Designing a minibinder for a LeuA allosteric domain

A histidine on a beta strand, with small and greasy side chains for neighbors, marked the site we set out to cover. It belongs to our target, the allosteric (dimerisation) domain-containing protein of 2-isopropylmalate synthase LeuA from an Actinomycetota bacterium.

Here is the target: MDNLVESQSVTKIENTIGEIDGIEAARIVANGDGIEEIHILSAPYKDVKRLGRDVESALIAKHGLAVDYRKISIAQVSAPQQPSANPSRLKLKSVSIETSGLSCRIGINLSYKEKDFEGVAQGASSSSGKKRLVAEATLKAIEKASSDTNFSLEGLETVSLGSRQGVCVCVNVLNDGIENCFTGSAIKNEGSENEAIVKAILAAVNRRFSLL

And here is the three-helix, 75-residue starting binder: SDEEERRRRHLRLLLDGAVDKGERKLRETGDEELAAMLRMAIREGERLLSEADLDDPDDIEEVIGAIVQLERASR

Folding the sequences together gives this model.
């Protein structure tokens, strides 16, 4: 197939591909009068085969280009380091929530160096109250896994990051009389905002936890 | 292996393309704050193109981060 492409057209085609949900980057290699290769970086946990079909469809619809699927290469951004492979990092094992009337009890179980640590918090079952209870329970579990270090939540925000929702936190870490604030974030996958809160806190703390 | 070399080439092409997009955006923008950020991101991307060890997982993560940063800033 003869795909006549000018350099301005290449940029426009790359921009079209980059607008597809789940695509982080696109690069076209064009030789002579045609597209030779399309290289794509996908967000983690996306269906790569579906993304490939979405790219093919967008090229036809917006640019009238039929590109051989064999010219499309998609690499996926690696998920964050697999928690179970590094025993010196805090890992989430479970989240438990018990609701009774207007109150709830949050339990967070973490693993560190092959030992389990549980933090518990209780309070009102309001939406904003639950978020703080999840954070409190997480920090209590972290304190049990640490020596002579105190943790407190400075801030927690739900944020929009492009087409996605996420959680950002700032955690104060007091150790040896010195206080530092660390930030962490996590994308809210289809599922629990509570898990995203825990993972954001773990991201903030794991940056330096093994040094404490 | 041939699979690892394809991955390395794939990432280099994406980073090179992201740097090119960042340079184009830098020439087009009148936003000085964006321009300053783009200059820093382009410099880091160029350093990674020349210095990154794409067999080292930490360097791979830096390259991926630079690609995403440049691509988003260039939109």
């Amino acid at each position: 197939m003869d795909n006549l492409v000018e350099s301005q057209s290449v940029t426009k085609i790359e921009n079209t591909i980059g607008e597809i949900d789940g695509i982080e980057a696109a690069r076209i290699v064009a030789n002579g009068d045609g597209i030779e290769e399309i290289h794509i970086l996908s967000a983690p946990y996306k269906d790569v085969k579906r993304l490939g079909r979405d790219v093919e469809s967008a090229l036809i619809a917006k640019h009238g280009l039929a590109v051989d699927y064999r010219k499309i290469s998609i690499a996926q951004v690696s998920a964050p380091q697999q928690p179970s492979a590094n025993p010196s990092r805090l890992k989430l094992k479970s989240v438990s929530i018990e609701t009774s009337g207007l109150s709830c009890r949050i339990g967070i179980n973490l693993s560190y160096k092959e030992k389990d640590f549980e933090g518990v918090a209780q309070g009102a079952s309001s939406s904003s109250g639950k978020k703080r209870l999840v954070a409190e329970a997480t920090l209590k579990a972290i304190e049990k896994a640490s020596s002579d270090t105190n943790f407190s939540l400075e801030g927690l925000e739900t944020v929009s990051l492009g087409s996605r929702q996420g959680v950002c936190v700032c955690v104060n870490v007091l150790n040896d009389g010195i206080e530092n604030c660390f930030t962490g974030s996590a994308i809210k996958n289809e599922g629990s905002e509570n898990e995203a809160i825990v993972k954001a806190i773990l991201a903030a703390v794991n940056r330096r936890f093994s040094l404490l | 292996s041939d699979e690892e070399e394809r991955r390395r080439r794939h990432l280099r092409l994406l980073l090179d393309g992201a740097v090119d997009k960042g340079e184009r955006k830098l020439r087009e923008t009148g936003d000085e704050e964006l321009a300053a950020m783009l200059r820093m991101a382009i410099r880091e991307g160029e350093r990674l193109l020349s210095e990154a060890d794409l067999d080292d997982p930490d360097d791979i993560e830096e390259v991926i981060g630079a690609i995403v940063q440049l691509e988003r800033a260039s939109r």

Every structure and every verdict on binding was computed, and none was measured. Swaps were always in the binder, and the residues they touched are the target's.

We began with histidine 10 to leucine and glutamate 71 to leucine. The histidine had hydrogen-bonded to that strand histidine, His39, and the Ile40 backbone, while the glutamate rested on Ala25. Relative to the start, this variant was predicted to bind far worse. No reliable complex emerged, perhaps because leucine cannot make the histidine's hydrogen bonds.

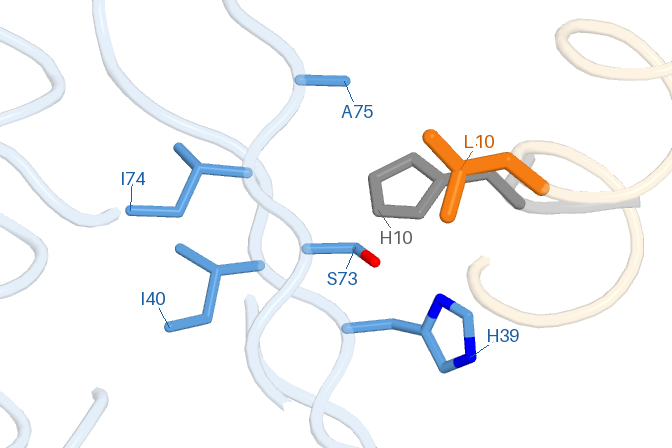
Histidine 10 to leucine, overlaid on the earlier pose near His39 and Ile40, with the old side chain gray, the new orange and target residues blue. These views use one predicted model apiece and draw its polar contacts as dashes; the text counts only contacts that most of the models share.

Next came arginine 43 to alanine and isoleucine 64 to glutamine. The arginine had no lasting partner, and the isoleucine lay against Val77. The variant's predicted binding outperformed the start, making it the best design so far. Glutamine packed against Leu41 and Val77 and hydrogen-bonded to Ser78 and the Gln76 and Ser78 backbone. An amide plausibly suited this spot, where a strand ends in a loop.

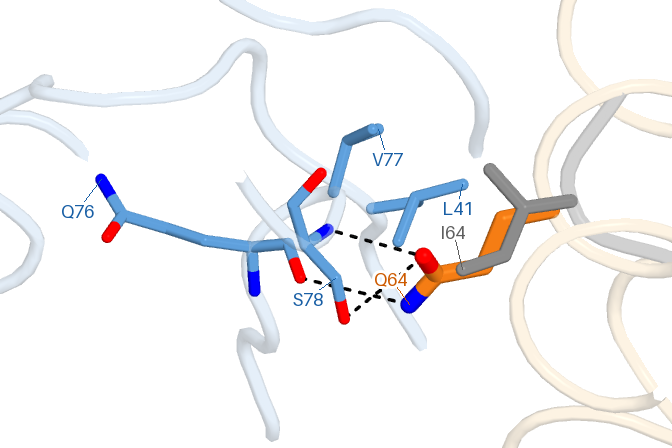
Isoleucine 64 to glutamine, with Leu41, Gln76, Val77 and Ser78.

Step three took arginine 9 to glutamate and leucine 13 to methionine, changing a salt bridge to Glu37 and packing against Val29 and His39. Predicted affinity slipped sharply. The binder shifted, methionine kept only His39, and glutamate found no partner. Facing acidic Glu37 with another acid was a likely cost.

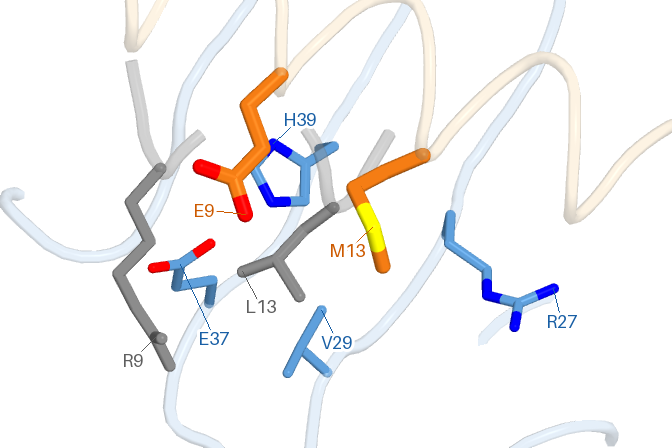
Arginine 9 to glutamate and leucine 13 to methionine, with Val29, Glu37 and His39.

Step four tried leucine 13 to glutamate and glutamine 64 to isoleucine, the residues on Val29 and His39 and on the Ser78 loop. Contact with the target was expected to weaken. In a shifted pose, glutamate paired with Arg27 but sat near Glu37, and isoleucine only grazed Leu41 and Val77. Repulsion and the lost hydrogen bonds may both have mattered.

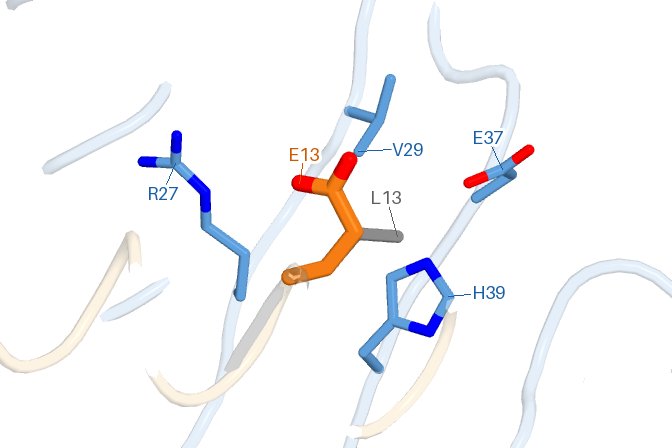
Leucine 13 to glutamate near Arg27 and Glu37, with the old binder overlaid on the new pose.

Then came glutamate 71 to aspartate, beside Ala25, and arginine 72 to tyrosine, at a salt bridge to Glu24. Relative to the best design so far, this was expected to bind much worse. Aspartate stayed on Ala25, tyrosine lay against Leu161 and Arg164, and the binder's Lys21 lost its bonds to Glu14 and Ala26. The new packing apparently could not replace those charge pairs.

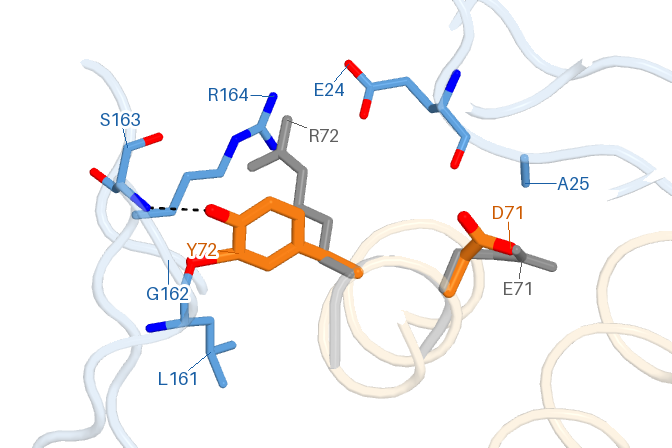
Glutamate 71 to aspartate and arginine 72 to tyrosine near Glu24, Ala25, Leu161 and Arg164, with the old binder overlaid on the new pose.

Step six combined glycine 17 to tyrosine, where the binder just brushed Arg27, with glutamate 71 to histidine, on Ala25. Modelled binding underperformed the best design so far. Histidine kept Ala25 and tyrosine reached Glu14 and Arg27, but the binder moved, its Leu13 leaving Val29 and its Lys21 losing the Glu14 salt bridge. The ring may have been too bulky for the glycine's place.

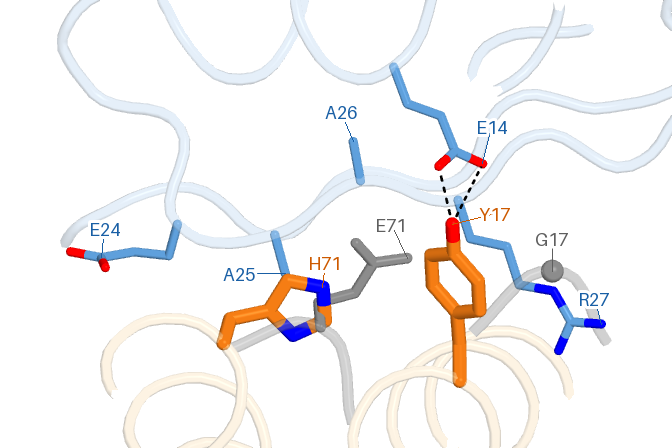
Glycine 17 to tyrosine and glutamate 71 to histidine, with Glu14, Ala25 and Arg27.

Step seven made arginine 9 to histidine, valine 68 to tryptophan and arginine 72 to histidine. The arginines had paired with Glu37 and Glu24, and the valine had leaned on Glu24. Computed affinity fell steeply. There was no trustworthy pose to inspect, but mostly neutral histidines would be poor substitutes in salt bridges, and tryptophan may have crowded the site.

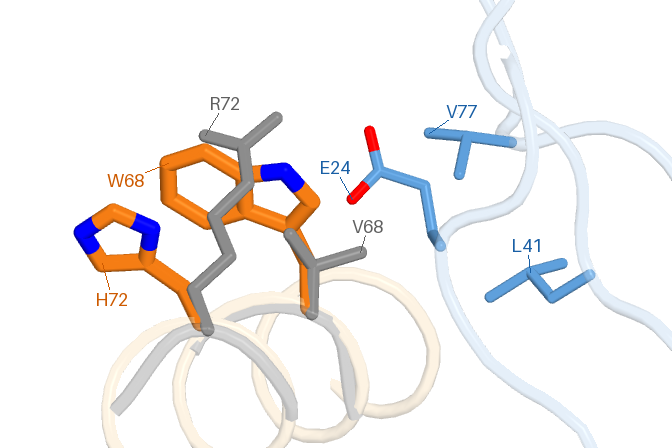
Valine 68 to tryptophan and arginine 72 to histidine, overlaid on the earlier pose near Glu24, Leu41 and Val77.

We moved to glutamine 64 to arginine and arginine 75 to glycine. Both originals hydrogen-bonded to target backbone, the glutamine at Gln76 and Ser78, the arginine at Ile23 and Glu24. Contact was predicted to weaken greatly. The model could not place the binder with confidence, possibly because both anchors were disturbed together.

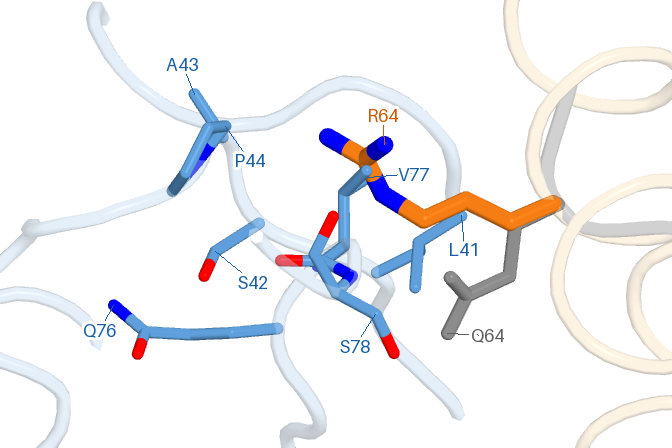
Glutamine 64 to arginine, overlaid on the earlier pose near Leu41, Gln76, Val77 and Ser78.

Step nine brought leucine 14 to arginine, arginine 24 to threonine and glutamate 61 to phenylalanine. The leucine nestled among Ala25, Ala26, His39, Ile40 and Leu41, the arginine hydrogen-bonded to Thr11, and the glutamate had no regular contact. This variant was predicted to bind far worse than the best design so far. Its pose was uncertain, and a charge pushed into that largely nonpolar patch was my main suspect.

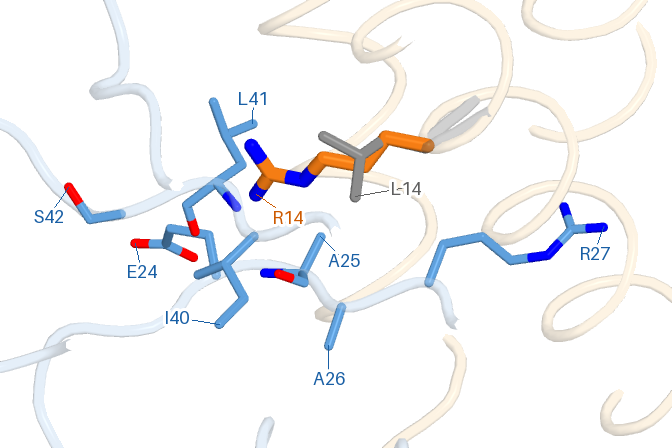
Leucine 14 to arginine, overlaid on the earlier pose near Ala25, Ala26, Ile40 and Leu41.

Step ten paired leucine 13 to phenylalanine, over Val29 and His39, with glutamine 64 to isoleucine, at the Ser78 loop. Predicted binding underperformed the best design so far by a wide margin. No dependable complex formed. Added bulk and missing hydrogen bonds were both possible causes.

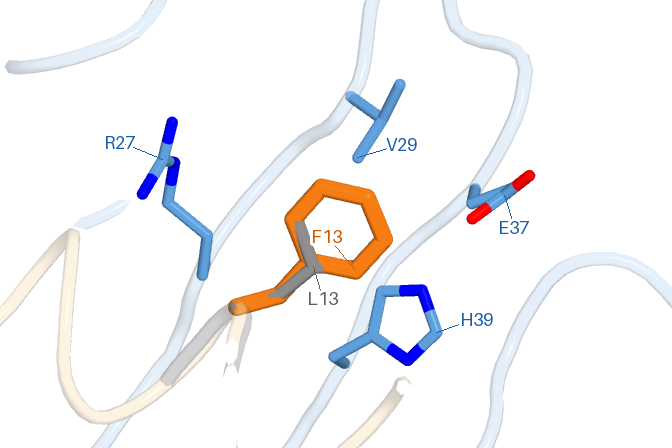
Leucine 13 to phenylalanine, overlaid on the earlier pose near Val29 and His39.

Next were leucine 13 to alanine, glutamate 71 to aspartate and arginine 72 to alanine, at the contacts with Val29 and His39, Ala25, and Glu24 respectively. Modelled affinity dropped heavily. Again the placement was unreliable, perhaps because the alanines gave up both packing and a salt bridge.

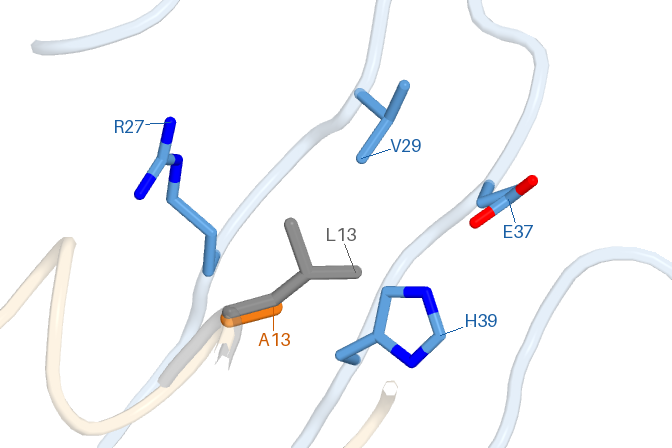
Leucine 13 to alanine, overlaid on the earlier pose near Val29 and His39.

Step twelve made glutamate 33 to arginine and arginine 47 to glutamate on the second helix, where neither had a steady partner. Contact was expected to strengthen greatly, and this became the best design so far. Arginine hydrogen-bonded to the Thr158 backbone, while glutamate hydrogen-bonded to Thr183 and formed salt bridges with Arg207 and Arg208. The binder's Ala36 and Met37 also gained packing. An acid facing those arginines likely helped, though neither swap was tested alone.

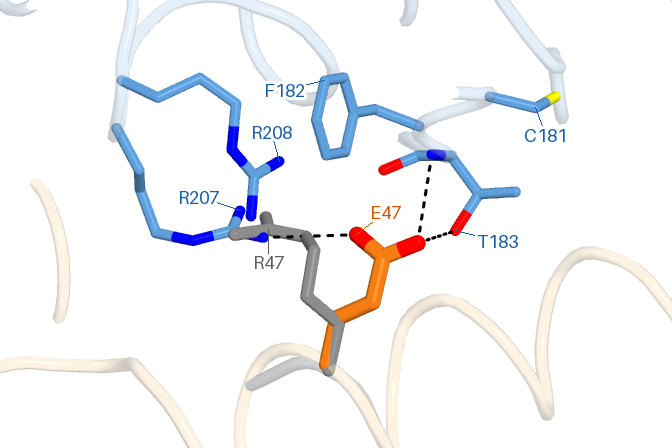
Arginine 47 to glutamate near Thr183, Arg207 and Arg208, with the old binder overlaid on the new pose.

Onto that went aspartate 20 to glutamate, alanine 43 to isoleucine and glutamine 69 to leucine. The aspartate paired with Arg27, the alanine skimmed Thr183, and the glutamine lay on Leu161, Cys168 and Ser185. This variant was predicted to bind better than the best design so far, and took its place. Glutamate kept Arg27, isoleucine packed on Thr183, and leucine settled against Gly166, Cys168 and Ile187. Better nonpolar coverage seemed to outweigh the hydrogen bonds to Thr183 that the binder's Glu47 lost.

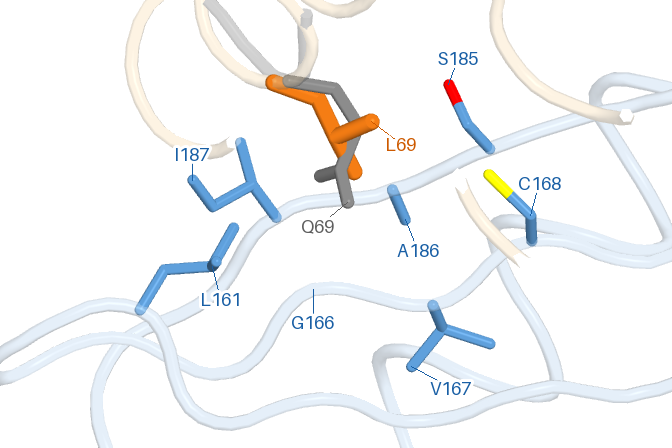
Glutamine 69 to leucine, with Leu161, Gly166, Cys168 and Ile187.

Step fourteen tried leucine 13 to phenylalanine, leucine 34 to valine and glutamate 51 to tyrosine. The first leucine covered Val29 and His39, the second grazed Val159, and the glutamate paired with Arg207 and Arg208. Computed binding underperformed the best design so far. Phenylalanine kept its neighbors and added Arg27, so the ring could fit. Valine lost touch and tyrosine merely brushed Arg208, making the missing salt bridges a likelier explanation.

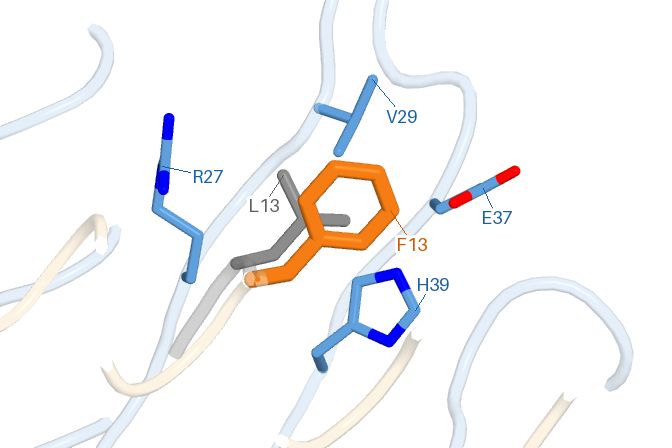
Leucine 13 to phenylalanine, with Arg27, Val29 and His39.

Step fifteen took lysine 21 to valine and glutamate 71 to tyrosine. The lysine had bonded to Glu14 and the Ala26 backbone, and the glutamate rested on Ala25. Predicted affinity was roughly preserved, and the swaps were not kept. Valine made no lasting contact, but tyrosine stayed on Ala25 and picked up a hydrogen bond to the Ala26 backbone, which may have compensated.

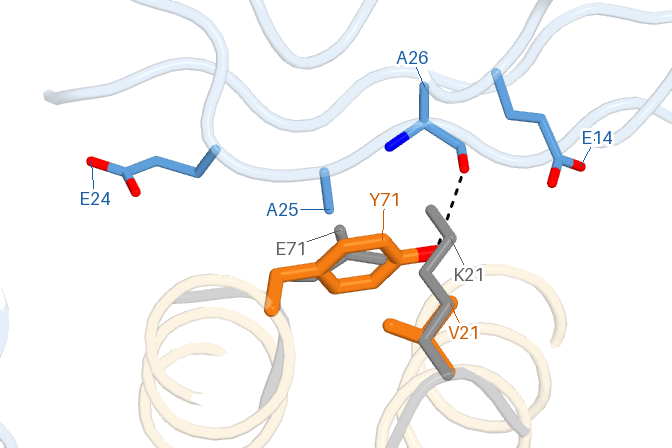
Lysine 21 to valine and glutamate 71 to tyrosine, with Glu14, Ala25 and Ala26.

The overall best came from step thirteen, carrying the binder's new Glu20, Arg33, Ile43, Glu47, Gln64 and Leu69. It had a confidently modelled interface and was predicted to bind far better than the start.

Its sequence was: SDEEERRRRHLRLLLDGAVEKGERKLRETGDERLAAMLRMAIIEGEELLSEADLDDPDDIEEVQGAIVLLERASR

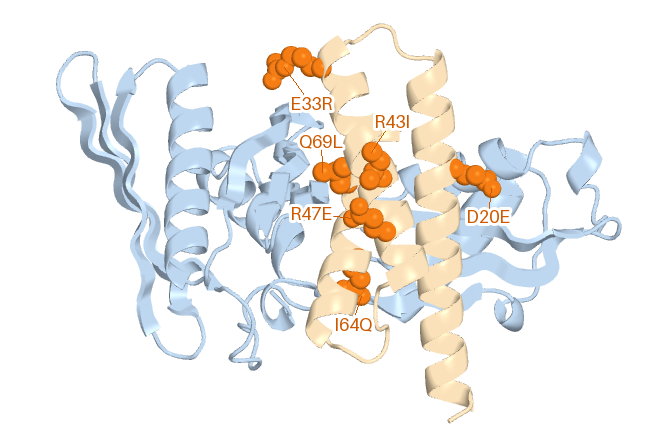
The final complex, with the target pale blue, the binder pale orange and side chains that differ from the start as orange spheres.

So what did this target want? The predictions favored nonpolar packing bordered by matched charges, though the swaps always came in groups. Around the target's His39, that meant histidine at binder position 10 and leucines at 13 and 14. On the sheet around Cys168, Thr183 and Ile187, it meant methionines at binder positions 37 and 40, isoleucine at 43 and leucine at 69.

They also favored arginines at binder positions 9 and 72 for the target's Glu37 and Glu24, acids at 16 and 20 for Arg27, and glutamates at 47 and 51 for Arg207 and Arg208. The binder's Arg33, Gln64 and Arg75 supplied hydrogen bonds to target backbone. The models argued against acids near the target's Glu37, a charge at binder position 14, bulk at 17, and giving up salt bridges or backbone hydrogen bonds with nothing to replace them.